Engineer: How does a binder grip a site where greasy leucines and an isoleucine sit among charged side chains, across helices and loops? The target is the PhiH1 repressor from Halobacteriales, and the binder is a nanobody, numbered sequentially rather than by an antibody scheme.

Target: MRHSASWQNLWDDRILEIASLDDDGVVSVGDLSNHDLIRTSRSTVSRRCKKLAEHGLFRRVAEGVYVITDEGRGYLEGEYDVDQGIWLDQNQAEDGPTGPDAGTEEANGA

Starting nanobody: QVQLQESGGGLVQPGGSLRLSCAASGTVYSLGIMGWYRQAPGKERELVASIFPGGDLEYAESVEGRFTISRDNVKNTLYLQMNSLKPEDTAMYYCRDYKTKSWGQGTQVTVSS

Analyst: It has to cover the hydrocarbon without stranding the charges. All the structures here, and all verdicts on whether binding rises, falls or holds, are computed rather than measured. Each round is compared with the incumbent, the best design so far.

Engineer: Any binding penalty from D to E at position 56, in CDR2?

Analyst: Yes, a large predicted penalty. D56 lies against the target's R14 and forms a salt bridge with it. Glutamate keeps the charge and adds a carbon, yet this variant has no reliable pose to explain the loss.

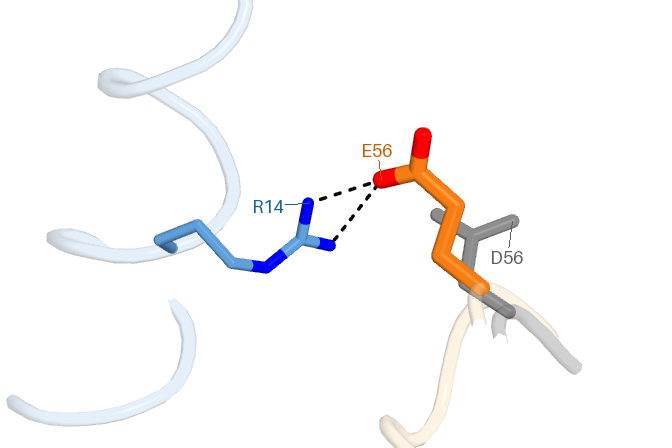
D to E at position 56 beside target R14, with the old side chain gray, the new one orange and target residues blue. Each close-up shows one of several predicted models, with close polar atoms joined by dashes; the discussion ignores those that don't recur across predictions.

Engineer: Weaker or stronger: the binder with S to L at position 50, also in CDR2?

Analyst: Much weaker, as modelled. Serine only grazes the target's L37. Leucine might seem a natural partner, but no convincing complex emerges, so perhaps room is short.

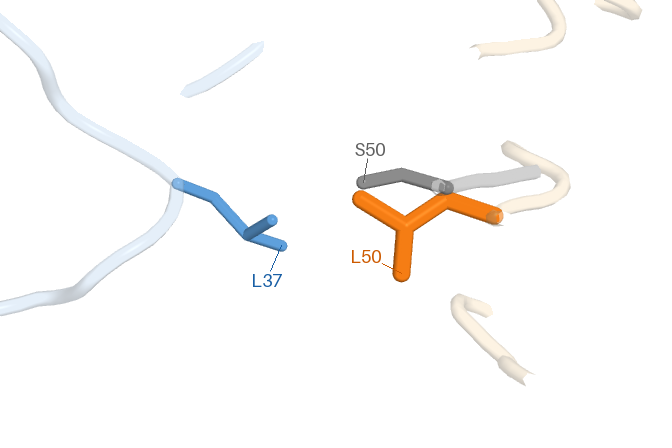
S to L at position 50, near target L37.

Engineer: Should S to M at position 50 bind worse than the incumbent?

Analyst: Yes, far worse in the prediction. Methionine is more flexible than leucine, but it too replaces the light touch on L37 with an uncertain pose.

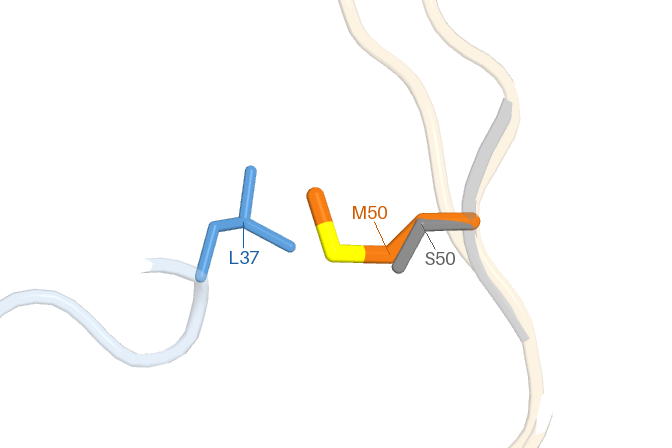
S to M at position 50, overlaid on the earlier pose, near target L37.

Engineer: Any penalty from K to L at position 99, in CDR3?

Analyst: A heavy one is predicted. Lysine rests against the target's L21, and with leucine the binder finds no dependable placement. Lysine's reach or charged tip may matter as well as its hydrocarbon stem.

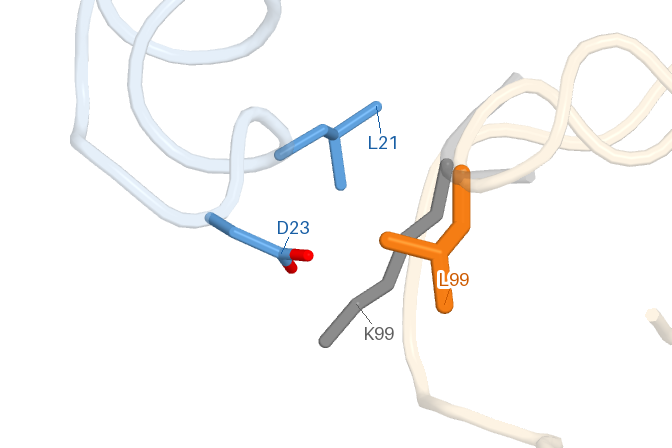
K to L at position 99, overlaid on the earlier pose, with target L21 and D23.

Engineer: Weaker or stronger with G to L at position 32, in CDR1?

Analyst: Stronger by prediction, so this becomes the incumbent. Both residues merely brush the target's L21, so the contacts don't explain the gain. Leucine may add a little nonpolar cover or restrain the loop.

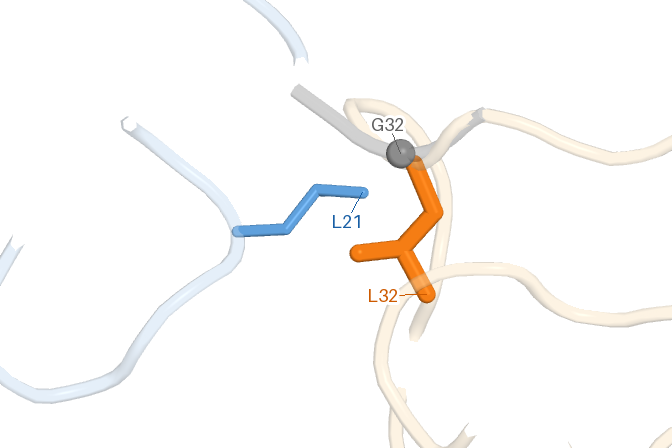
G to L at position 32, beside target L21.

Engineer: Should G to S at position 54, in CDR2, bind worse than that incumbent?

Analyst: Yes, it is expected to bind worse. Glycine has no persistent target contact, and serine only skims the target's R2, R14 and E17. Possibly the loop needs glycine's backbone freedom.

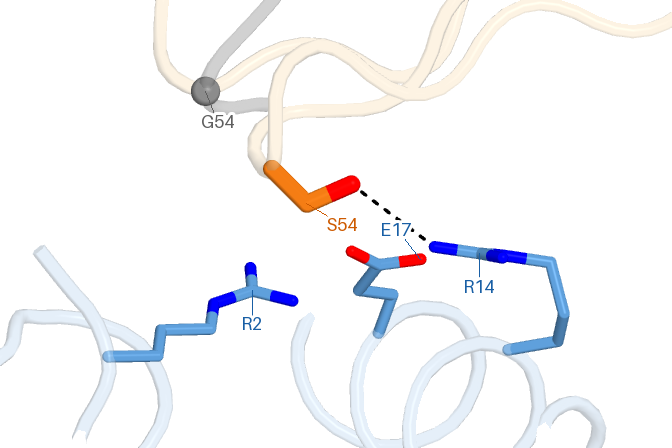
G to S at position 54, with target R2, R14 and E17.

Engineer: Does E to L at position 58, in CDR2, carry a penalty?

Analyst: Yes, a severe computed penalty. E58 forms salt bridges with the target's R14 and R39. Leucine cannot pair with either, which plausibly explains why its pose is unresolved.

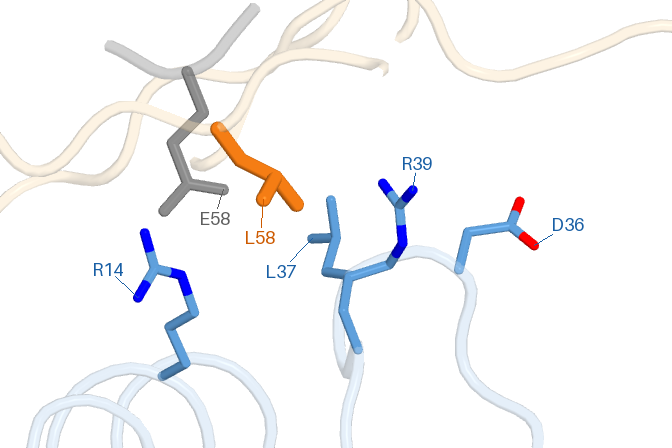
E to L at position 58, with target R14, D36, L37 and R39.

Engineer: Weaker or stronger with F to W at position 52, in CDR2?

Analyst: Predicted to be much weaker. Phenylalanine nestles against the target's R14, E17 and L37. Tryptophan gives no trustworthy arrangement, suggesting its larger ring system doesn't fit there.

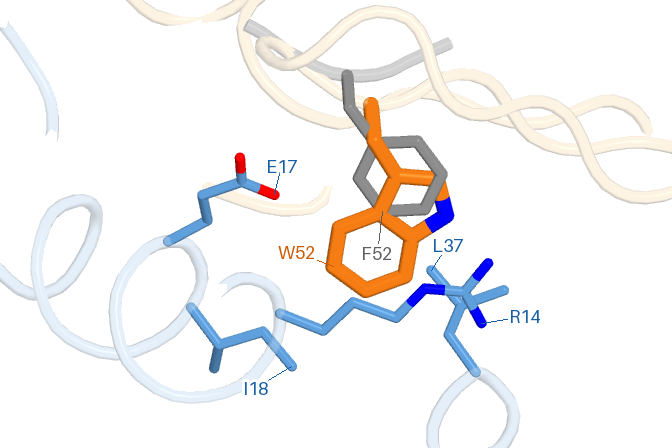
F to W at position 52, among target R14, E17, I18 and L37.

Engineer: Would Y to Q at position 98, in CDR3, bind worse than the incumbent?

Analyst: Yes, far worse as modelled. Tyrosine presses on the target's H35 and L37, while the glutamine variant cannot be placed with confidence. A flexible amide is probably a poor substitute for that broad ring.

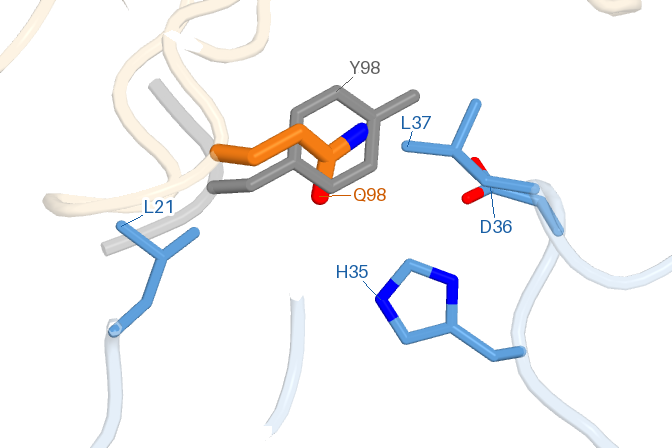
Y to Q at position 98, with target L21, H35, D36 and L37.

Engineer: Any penalty from S to L at position 50, now that the binder carries L32?

Analyst: Again a large predicted one. Serine's glancing contact with the target's L37 gives way to an unsettled pose, just as before.

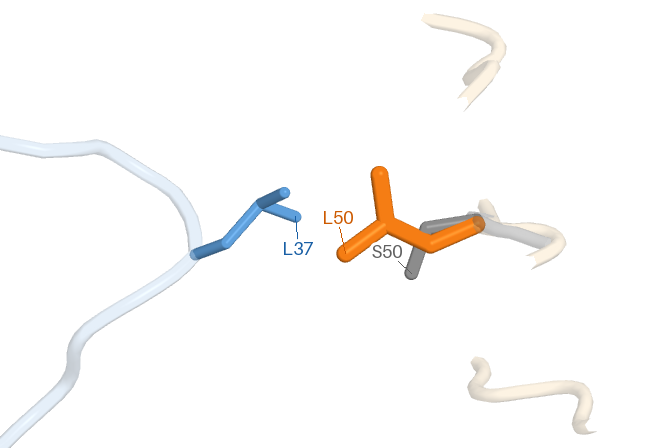
S to L at position 50, overlaid on the earlier pose, beside target L37.

Engineer: Weaker or stronger with Y to F at position 98?

Analyst: Stronger in the model, and it joins L32 in the incumbent. The ring still lies on the target's H35 and L37, so the hydroxyl appears dispensable. Around the target's D36, the binder's L47 gains packing while its R96 loses a salt bridge. Why that trade comes out ahead is unclear.

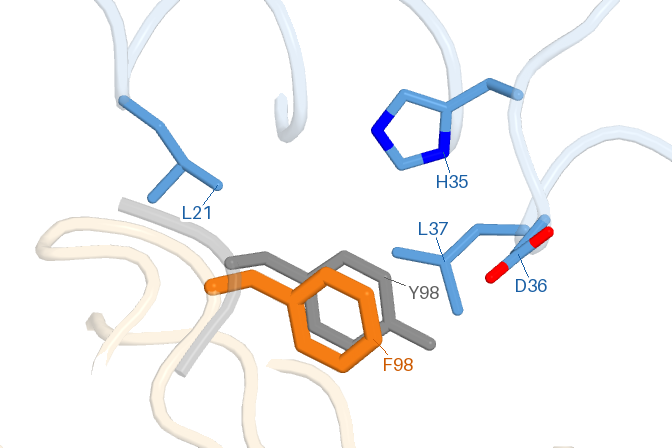
Y to F at position 98, with target L21, H35, D36 and L37.

Engineer: Should P to I at position 53, in CDR2, bind worse than the incumbent?

Analyst: No, it is predicted to bind far better, and it is carried forward. Proline sits against the target's E17. Isoleucine keeps that contact and adds a backbone hydrogen bond to E17, as does the binder's G54, although its I33 loses contact with the target's L37. Proline has no backbone NH, so replacing it likely frees a donor and lets the loop turn toward the carboxylate.

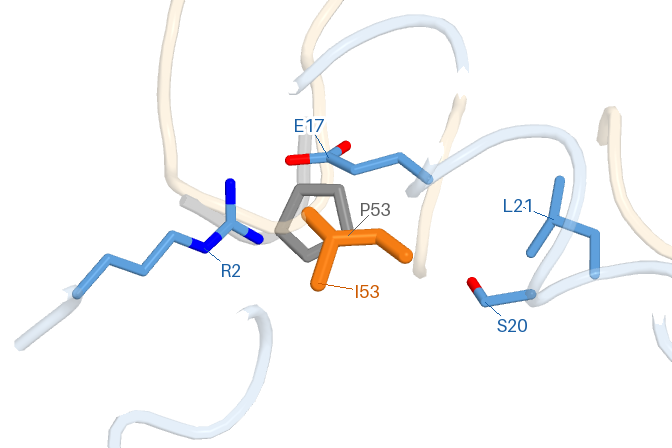
P to I at position 53, with target R2, E17, S20 and L21.

Engineer: Any penalty from F to L at position 98?

Analyst: Yes, a steep one is expected. Phenylalanine covers the target's H35 and L37, whereas leucine yields no credible pose. Being hydrophobic is apparently not enough.

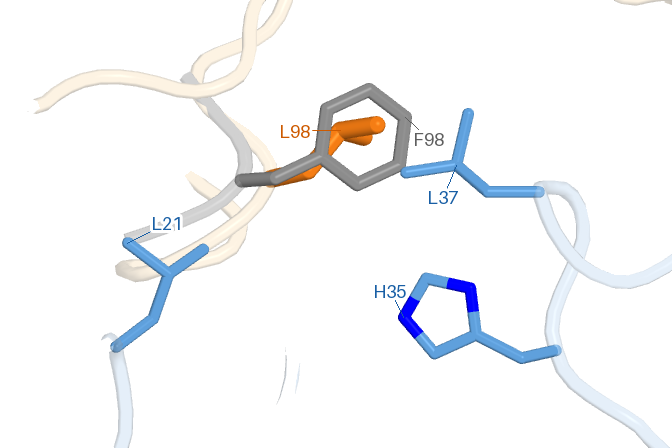
F to L at position 98, overlaid on the earlier pose, with target L21, H35 and L37.

Engineer: Weaker or stronger with S to G at position 50?

Analyst: Much weaker, by computation. Serine hardly meets the target's L37, yet removing its side chain leaves the pose in doubt. Crowding cannot account for this as well as leucine and methionine, so serine may support the binder's own shape.

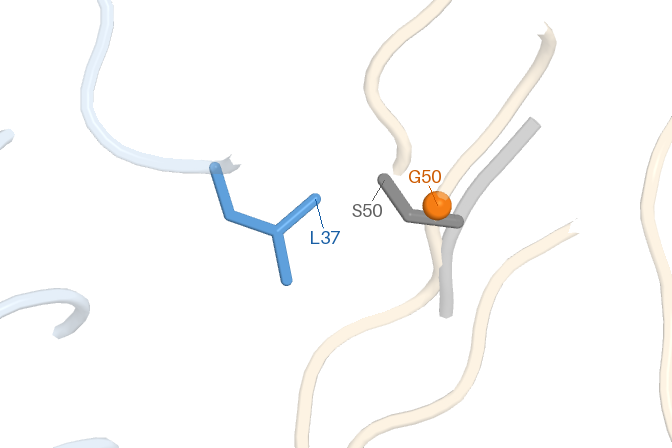
S to G at position 50, near target L37.

Engineer: Should D to E at position 56 bind worse on the present incumbent?

Analyst: No, the prediction is about the same, and D56 stays. Glutamate keeps the salt bridge to the target's R14, though not aspartate's packing against it. This mutation fared badly in the starting design, so its effect seems to depend on the rest of the interface.

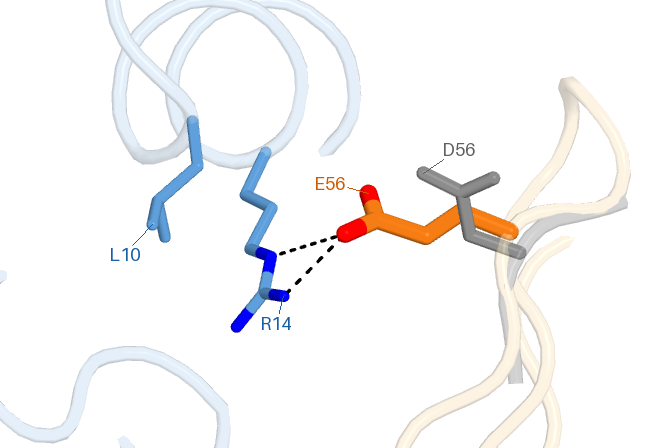
D to E at position 56, with target L10 and R14.

Engineer: Any penalty from F to V at position 98?

Analyst: Yes, a clear predicted penalty. Valine still touches the target's H35 and L37. The binder's L47 and S50 now pack against L37, and its F52 against the target's I18. But D56 loses its packing on R14, and K99 its hydrogen bond to the L21 backbone. The binder seems to shift around the smaller residue, though the contacts don't show why valine keeps a pose when leucine doesn't.

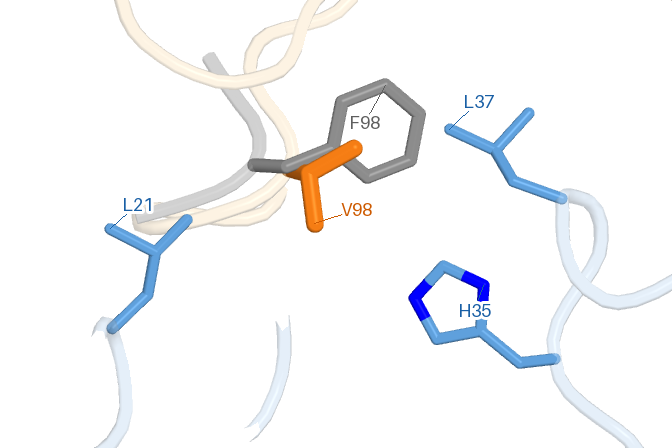
F to V at position 98, with target L21, H35 and L37.

Engineer: Which design comes out best?

Analyst: The one with G to L at position 32, P to I at position 53 and Y to F at position 98. It has a confidently modelled interface and is predicted to bind far better than the start.

Final nanobody: QVQLQESGGGLVQPGGSLRLSCAASGTVYSLLIMGWYRQAPGKERELVASIFIGGDLEYAESVEGRFTISRDNVKNTLYLQMNSLKPEDTAMYYCRDFKTKSWGQGTQVTVSS

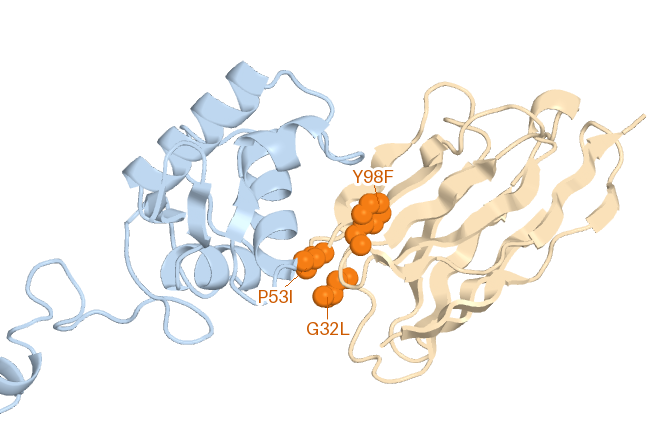
The final complex, with the target pale blue, the binder pale orange and the side chains that differ from the start as orange spheres.

Engineer: So what does this target want from a binder?

Analyst: The predictions favor nonpolar cover framed by polar partners. The binder's L32 and I33 cover the target's L21, with I33 also reaching E17 and I18. Phenylalanine suits position 52, against R14, E17 and L37, and position 98, against H35 and L37. Acids at 56 and 58 pair with R14, and E58 also with R39. The backbone of I53 and G54 hydrogen-bonds to E17, as framework Y37 does to D36. K99 packs along L21, bonds to its backbone and pairs with D23.

The predictions argue against proline at 53, tryptophan at 52, serine at 54, leucine in place of E58 or K99, and giving up the ring at 98. They also favor keeping S50, however little of the target it touches.